# Side-chain swaps in a minibinder against an EscU/YscU/HrcU switch protein

The target was an EscU/YscU/HrcU family type III secretion system export apparatus switch protein from Enterobacterales, possibly a single domain of it.

Target sequence: MEYSTQELLDEPMKKVIRDSSAVIVNPTHVAIGIYFDPDNGIMPLVSLKCINDKALAVKAYAKKVGTPVVRYPELARKLYHKYHLFDVMIDQDLLNVMDILIWLKKIEIEGLLRDEMDYTCH

Starting binder, the first lead: MSGYKNLQEAFEDIIRRAKGDEEEAKRLALEFIEELDREEGGLSKEQKEALYEWFLKFYKARKRR

A model of the two together, with the target as the first chain:
């Protein structure tokens, strides 16, 4: 069976992926989008939550369009089960998302972004 | 987290309590960050700096409507 994973994504979802600051993944199971737009007064929030085939499609599209994809299986799973859109709380999970955003900014400034990055060094 | 559901609600409350006084808003934001530092078992210097920078941007965005 040879499906294009992009066929699982409509244009609204594609726009959400493009506008997200990062997509945190458990590689084949979970994709969690993080939207962060501080210049417009928007603190980090969950922009999308997808599993299985749709998560694979999200990851592939994010890589195609340059949205950072971050491998962090434990955080992706925790955010999927614990949080909804606009339910970003200040706790250890939110702090871990902050660390990712700070880290991605440093990598971007240094010109070291890749199509998928691994954040499991703790 | 100090009785707030998320970071945005905390920042909105700080701005409301400051009643348009930017220096008071900054003071309240620093108090919030210090309180969060105690609650979460310690924040890194980078996390504290990011929170303050994020608050300042949030504040500016709210002034522009």
């Amino acid at each position: 069976m040879e499906y294009s994973t992009q066929e699982l994504l409509d244009e609204p979802m594609k726009k959400v992926i493009r506008d997200s600051s990062a997509v945190i993944v458990n590689p084949t199971h979970v994709a969690i989008g993080i939207y962060f737009d501080p210049d417009n007064g928007i603190m980090p929030l969950v922009s999308l939550k997808c599993i299985n085939d749709k998560a694979l499609a999200v990851k592939a599209y994010a890589k195609k369009v340059g949205t950072p994809v971050v491998r962090y299986p434990e955080l992706a799973r925790k955010l999927y089960h614990k949080y909804h859109l606009f339910d970003v709380m200040i706790d250890q999970d939110l702090l871990n998302v902050m660390d990712i955003l700070i880290w991605l900014k440093k990598i971007e400034i240094e010109g070291l972004l890749r199509d998928e990055m691994d954040y499991t060094c703790h | 987290m100090s009785g707030y559901k998320n970071l945005q609600e905390a920042f909105e409350d700080i701005i409301r309590r400051a009643k348009g006084d930017e220096e008071e808003a900054k003071r309240l934001a620093l108090e919030f960050i210090e309180e969060l530092d105690r609650e979460e078992g310690g924040l890194s210097k980078e996390q504290k700096e990011a929170l303050y920078e994020w608050f300042l941007k949030f504040y500016k965005a709210r002034k522009r409507r």

Every structure and binding outcome here was computed, and none was measured.

## Design 1: Gln47→Phe and Phe58→Leu

Introducing Gln47→Phe and Phe58→Leu into the binder sharply decreased its predicted affinity, and no reliable pose emerged. In the current lead, Gln47 on helix 3 lay against target Met98 and hydrogen-bonded to target Asp99, which phenylalanine cannot do. Phe58, on the same helix, covered target Gly41 and Met43, perhaps beyond the reach of leucine. Either swap could have been responsible.

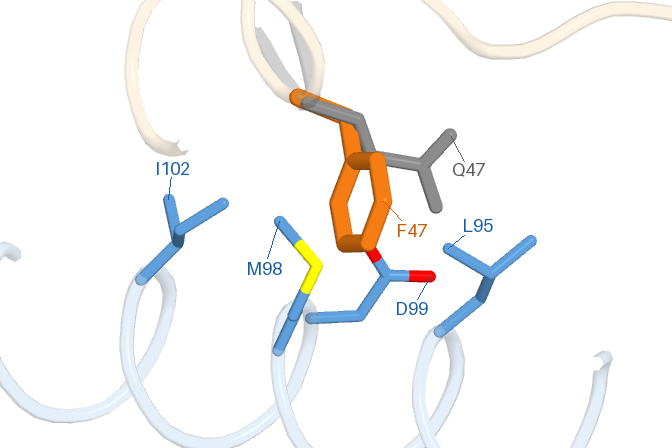
Gln47→Phe, laid onto the earlier pose near target Leu95, Met98, Asp99 and Ile102, with the old side chain gray, the new one orange and target residues blue. In every panel, a dashed line is a polar contact in that particular model; a bond that most other predictions lack is treated as absent in the text.

## Design 2: Glu40→Gln and Phe58→Arg

Under Glu40→Gln and Phe58→Arg, predicted affinity fell steeply, again without a dependable pose. Binder Glu40 on helix 2 had touched target Leu95, and glutamine preserves its shape. Arginine was the more drastic change, putting a charge where a ring had met target Gly41 and Met43. The starting binder remained the current lead.

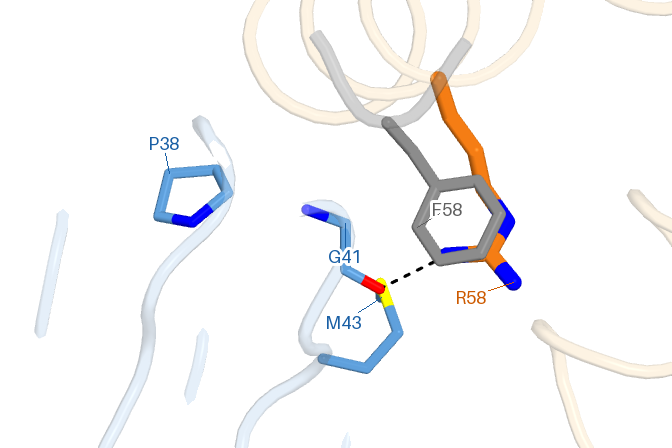
Phe58→Arg beside target Pro38, Gly41 and Met43.

## Design 3: Glu12→Asp and Glu40→Gln

Glu12→Asp with Glu40→Gln was a predicted improvement on the current lead, and both swaps were kept. Binder position 12 on helix 1 had no stable target contact in either form. Gln40 still touched target Leu95, while binder Gln8 newly met target Met43 and hydrogen-bonded to its backbone. Removing a negative charge near target Asp91 may have helped, although neither swap was tested alone. The tolerance of Gln40 here pointed to Arg58 as the likelier problem in design 2.

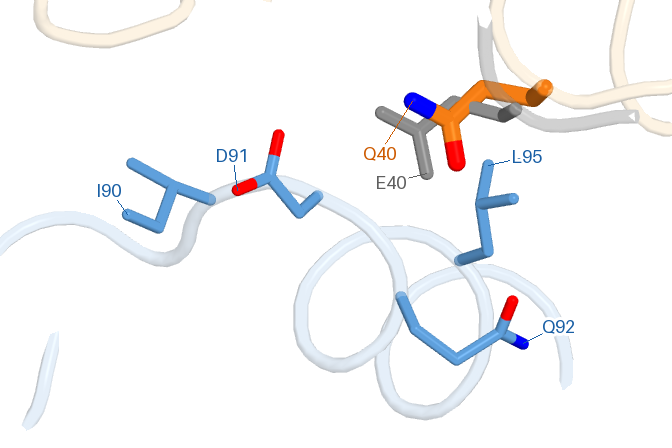
Glu40→Gln among target Ile90, Asp91, Gln92 and Leu95.

## Design 4: Leu36→Phe and Tyr59→Trp

As a result of Leu36→Phe and Tyr59→Trp, the binder gained predicted affinity, and this design became the current lead. Binder Leu36 on helix 2 had made no consistent target contact, whereas phenylalanine reached target Asp91, Leu94 and Leu95. Binder Gln40 also gained a hydrogen bond to Asp91. The larger ring plausibly filled out the hydrophobic contact with the leucines. Position 59 on helix 3 stayed off the target, but an indirect contribution could not be excluded.

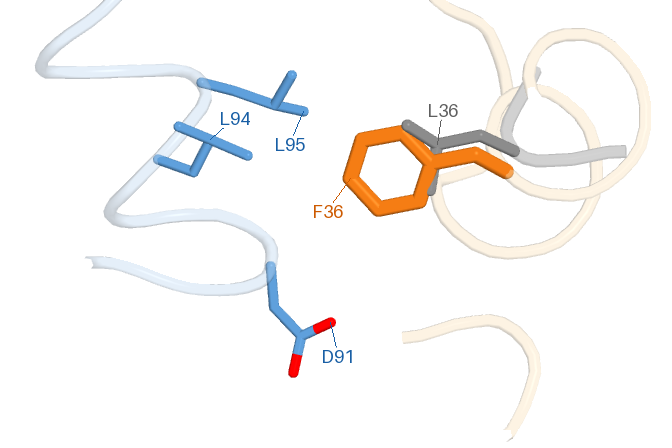
Leu36→Phe beside target Asp91, Leu94 and Leu95.

## Design 5: Phe11→Met and Leu51→Ile

Much weaker binding was computed for Phe11→Met with Leu51→Ile. Binder position 11 on helix 1 still touched target Met43, and position 51 on helix 3 still touched target Met98. Elsewhere, binder Gln40 lost its hydrogen bond to target Asp91, Glu53 its salt bridge to target Lys105, and Trp54 its contact with target Leu101. A flexible methionine and a β-branched isoleucine may have shifted the helices despite remaining hydrophobic.

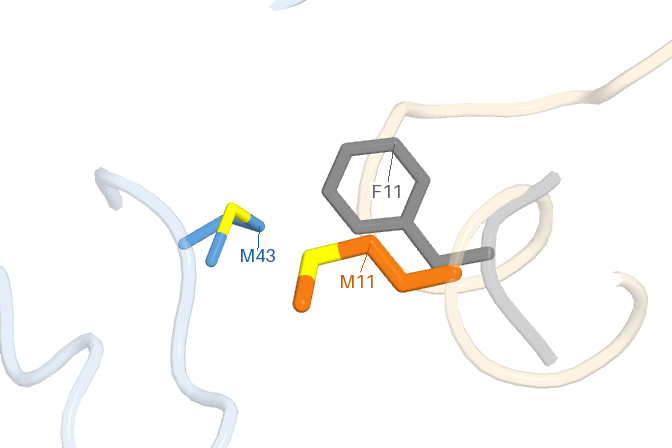
Phe11→Met next to target Met43.

## Design 6: Gln47→Met and Lys57→Ile

Introducing Gln47→Met and Lys57→Ile greatly reduced predicted affinity and left the pose uncertain. Methionine resembles the binder's Gln47 in size but lacks the amide that bonded to target Asp99. Isoleucine shortened the helix 3 side chain that had reached target Pro38. As in design 1, the missing amide was a suspect, though not the only one.

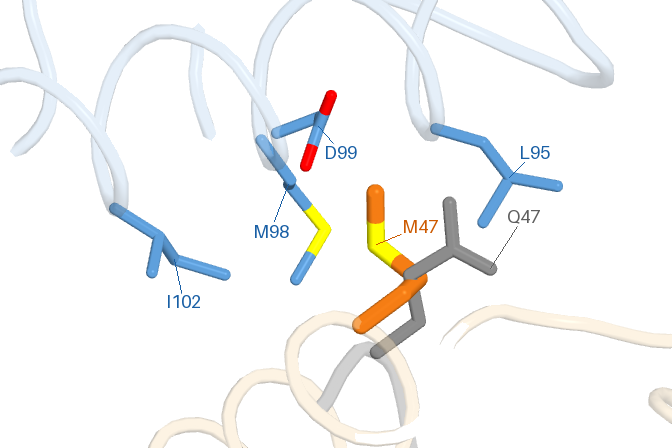
Gln47→Met near target Leu95, Met98, Asp99 and Ile102.

## Design 7: Phe36→Tyr and Arg64→Lys

Under Phe36→Tyr and Arg64→Lys, predicted affinity held roughly steady, and neither swap was adopted. Binder Tyr36 retained target Leu95 but let go of Asp91 and Leu94. Lys64 on helix 3 lacked arginine's hydrogen bond to the backbone of target Asp39. Binder Gln40 also parted from Asp91, and Met1 from target Ile90. These contacts appeared dispensable in this combination.

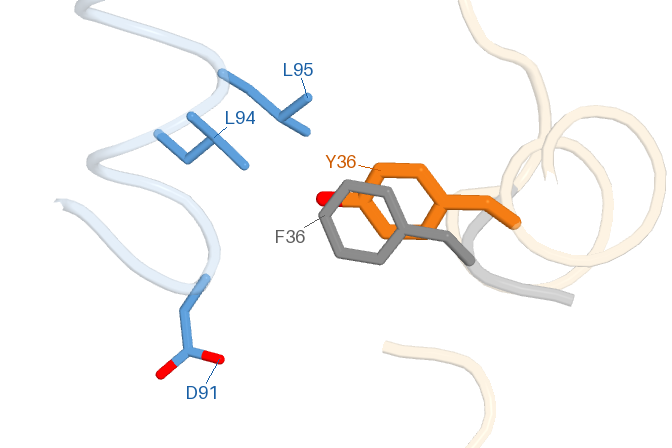
Phe36→Tyr beside target Asp91, Leu94 and Leu95.

## Design 8: Leu7→Phe and Gln40→His

Leu7→Phe with Gln40→His was a large predicted regression from the current lead. Binder Phe7 on helix 1 kept leucine's partners, target Met43 and Leu94, while His40 kept target Leu95 but lost Asp91. Binder Met1 left target Ile90, Gln8 lost its bond to the Met43 backbone, and Phe36 left Leu94. Since design 7 had tolerated losing the Asp91 bond, crowding at position 7 seemed a plausible cause.

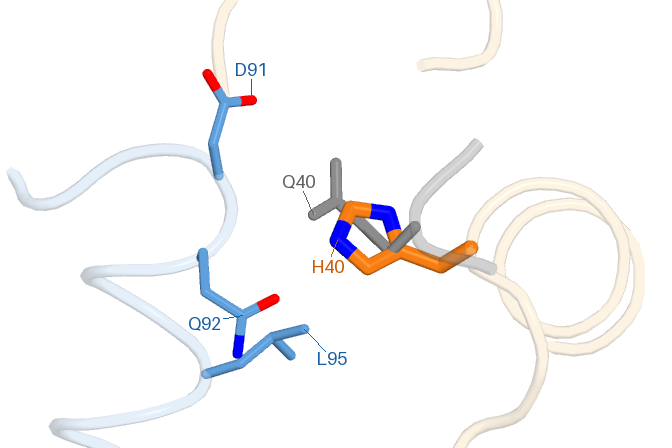
Gln40→His near target Asp91, Gln92 and Leu95.

## Design 9: Asn6→Val and Leu7→Gly

With Asn6→Val and Leu7→Gly, much predicted affinity was lost. Binder Asn6, in the loop before helix 1, had rested on target Val88, but valine only grazed target Met89 and Ile90. Glycine, lacking a side chain, scarcely reached target Met43 and Leu94. The binder's Met1–Ile90, Phe36–Leu94 and Gln40–Asp91 contacts with the target also disappeared, suggesting that this whole corner had loosened.

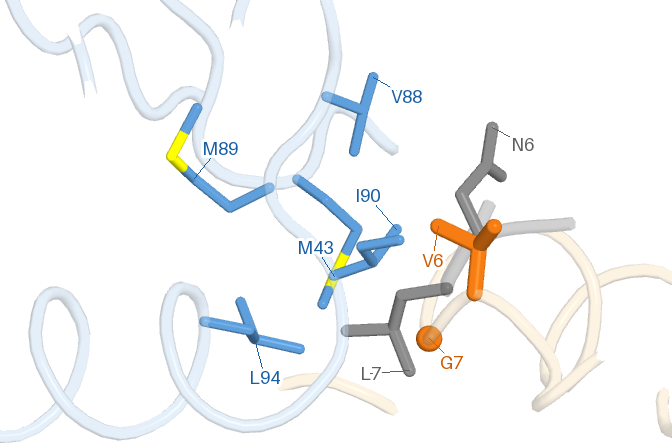
Asn6→Val and Leu7→Gly near target Met43, Val88, Met89, Ile90 and Leu94.

## Design 10: Asn6→Phe and Arg65→Asn

Far weaker binding was computed for Asn6→Phe with Arg65→Asn. Binder Phe6 met target Ile90 instead of Val88, and binder Met1 lost Ile90, possibly displaced by the ring. At the binder's C-terminus, Asn65 lacked arginine's hydrogen bond to the backbone of target Asn40. Binder Gln8 also lost its bond to target Met43, and binder Phe36 its contact with target Leu94.

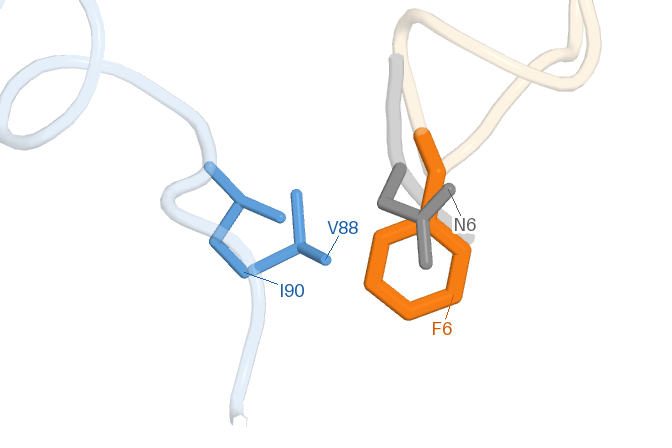
Asn6→Phe beside target Val88 and Ile90.

## Design 11: Gln8→Leu and Gln47→Tyr

Introducing Gln8→Leu and Gln47→Tyr cut predicted affinity sharply, and the binder could not be placed reliably. Leucine cannot make the helix 1 glutamine's hydrogen bond to the target Met43 backbone. Tyrosine can donate a hydrogen bond, but its bulk and reach probably suited the site by target Met98 and Asp99 poorly.

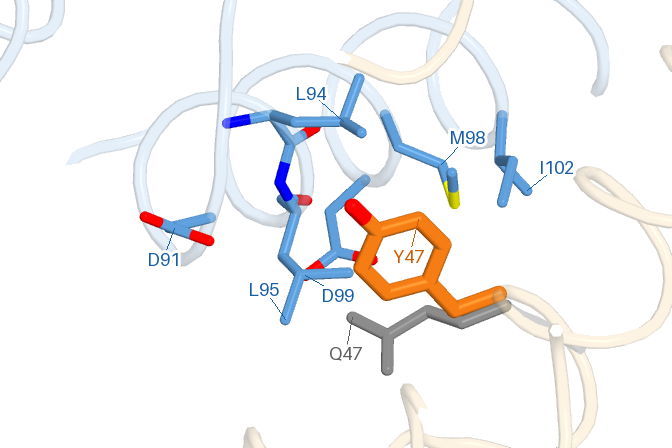
Gln47→Tyr, laid onto the earlier pose near target Leu95, Met98, Asp99 and Ile102.

## Design 12: Leu7→Tyr and Leu43→Val

Under Leu7→Tyr and Leu43→Val, predicted affinity dropped a long way. Binder Tyr7 still touched target Met43 and Leu94, and Val43, in the loop before helix 3, still touched target Leu95. Binder Gln47 gained contact with Leu95, but Gln8 left Met43 entirely and Met1 left target Ile90. As in design 8, a ring at position 7 may have pushed its neighbors away.

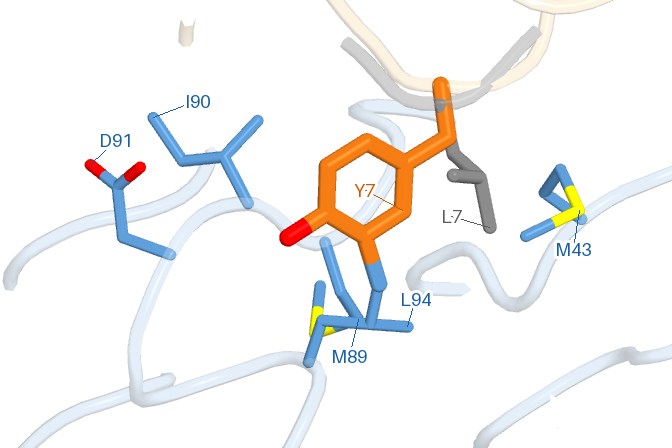
Leu7→Tyr among target Met43, Met89, Ile90, Asp91 and Leu94.

## Design 13: Asn6→Trp and Glu46→Tyr

Asn6→Trp with Glu46→Tyr fell far below the current lead in predicted binding and gave no trustworthy pose. Binder Glu46 on helix 3 had touched target Ile102 and formed a salt bridge with target Lys106. Tyrosine removed that charge, while tryptophan brought considerable bulk to the loop beside target Val88. Their effects could not be separated.

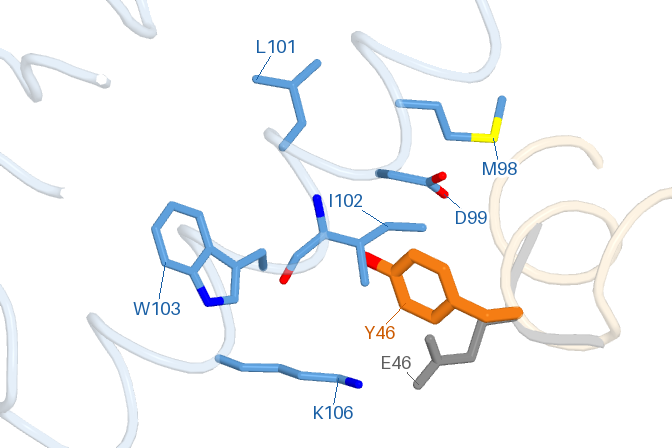
Glu46→Tyr, laid onto the earlier pose near target Asp99, Ile102, Trp103 and Lys106.

## Design 14: Met1→Leu and Leu43→Phe

As a result of Met1→Leu and Leu43→Phe, the binder lost substantial predicted affinity. The N-terminal Leu1 kept target Ile90, gave up Leu94 and gained a backbone hydrogen bond to target Asp91. Binder Phe43 retained target Leu95, but binder Phe36 lost it, suggesting competition between the rings. The bonds from binder Gln40 to Asp91 and from Arg65 to target Asn40 also vanished.

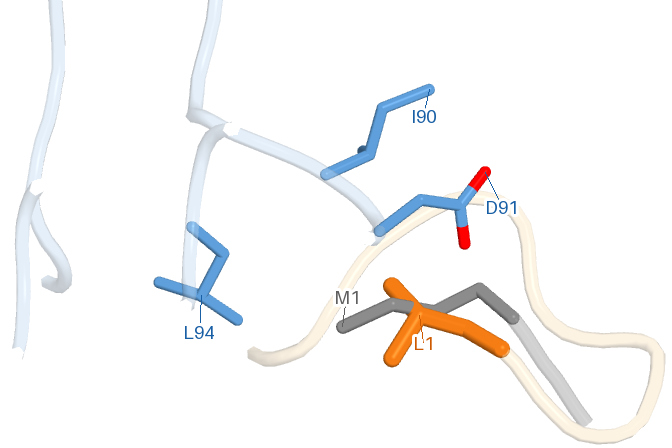
Met1→Leu beside target Ile90, Asp91 and Leu94.

## Design 15: Gln40→Lys and Glu46→Pro

Essentially unaltered binding was computed for Gln40→Lys with Glu46→Pro, and the current lead stood. Binder Lys40 touched target Leu95 but not Asp91, despite their opposite charges. Pro46 kept target Ile102 without the Lys106 salt bridge, and binder Phe36 lost target Leu94. Proline is often tolerated near the start of a helix, and losing the salt bridge alone now seemed unlikely to explain design 13.

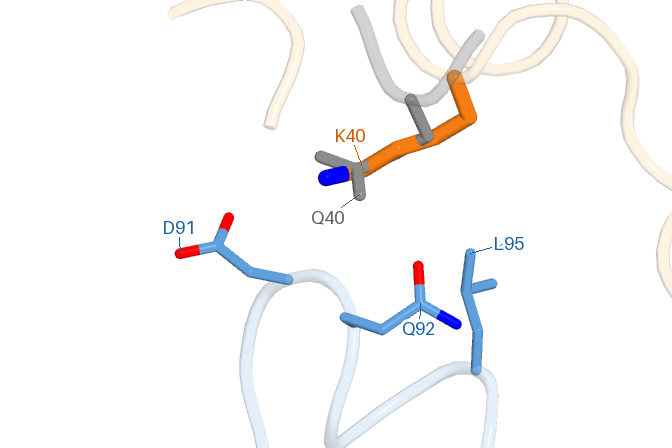
Gln40→Lys near target Asp91, Gln92 and Leu95.

## Design 16: Ser2→Leu and Glu22→Leu

Introducing Ser2→Leu and Glu22→Leu increased predicted affinity, making this the current lead. Neither binder position, in the N-terminal loop and helix 2 respectively, contacted the target consistently before or after. Binder Arg65 even lost its hydrogen bond to the target Asn40 backbone. The contacts did not explain the gain.

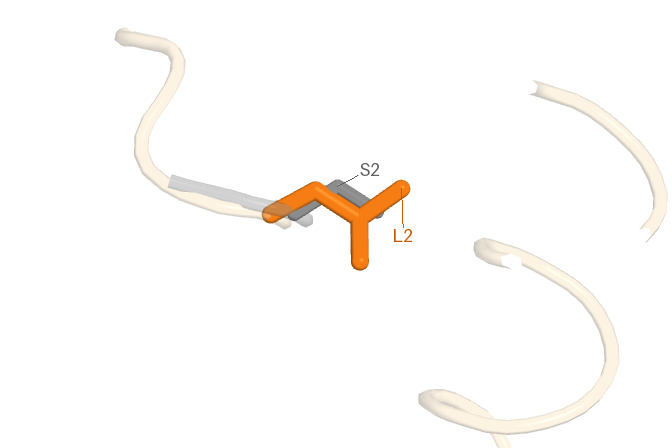
Ser2→Leu, with no target residue close enough to be drawn.

## Design 17: Asn6→Asp and Phe36→His

Under Asn6→Asp and Phe36→His, predicted affinity went down. Binder Asp6 stayed on target Val88, but the smaller, more polar His36 did not maintain contact with target Leu94 and Leu95, a plausible cause. Binder Met1 lost target Ile90, and Gln40 its bond to target Asp91. One like-charge approach, binder Glu39 to Asp91, disappeared, while another arose between binder Lys57 and target Lys105. Neither swap was kept.

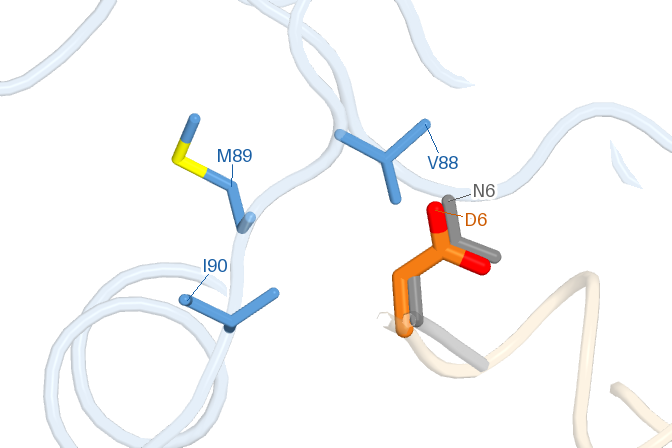
Asn6→Asp near target Val88, Met89 and Ile90.

## The resulting binder

Design 16 was the best overall, with a confidently modelled interface and far better predicted binding than the start. It carried Ser2→Leu, Glu12→Asp, Glu22→Leu, Leu36→Phe, Glu40→Gln and Tyr59→Trp.

Final sequence: MLGYKNLQEAFDDIIRRAKGDLEEAKRLALEFIEEFDREQGGLSKEQKEALYEWFLKFWKARKRR

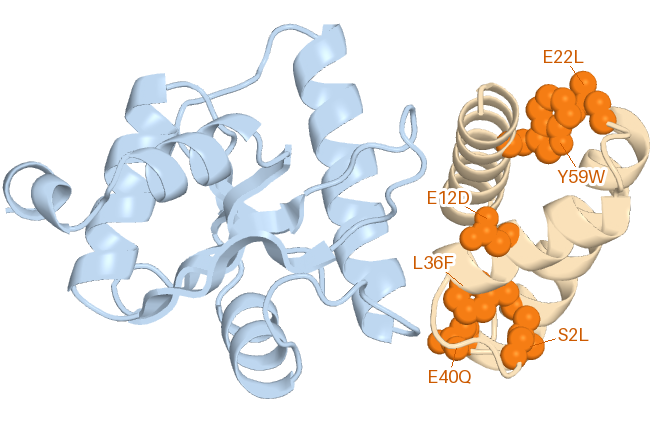
The final complex, with the target pale blue, the binder pale orange and side chains that differ from the start as orange spheres.

## What the predictions favor on this target

The predictions favored close-fitting hydrophobic cover of target Met43, Leu94, Leu95 and Met98. The binder supplied it through Leu7, Phe11, Leu43 and Leu51, with Phe58 over target Gly41 and an aromatic at position 36, where phenylalanine and tyrosine fared similarly. Binder Trp54, never swapped, spanned target Phe36, Met43, Pro44, Met98 and Leu101.

Among the binder's polar residues, the predictions favored Gln47 facing target Asp99, Gln8 at the Met43 backbone and the small Asn6 by Val88. Binder position 40 accepted glutamine or lysine near target Asp91. That hydrogen bond, the salt bridge to target Lys106 and the bonds from the binder's terminal arginines all appeared expendable.

The changes to avoid, by these predictions, were rings or glycine at binder position 7, hydrophobic replacements for Asn6 or Gln47, resizing Leu43, replacing Phe58 and histidine at position 36. Because every swap came with a partner, each of these preferences remained an inference.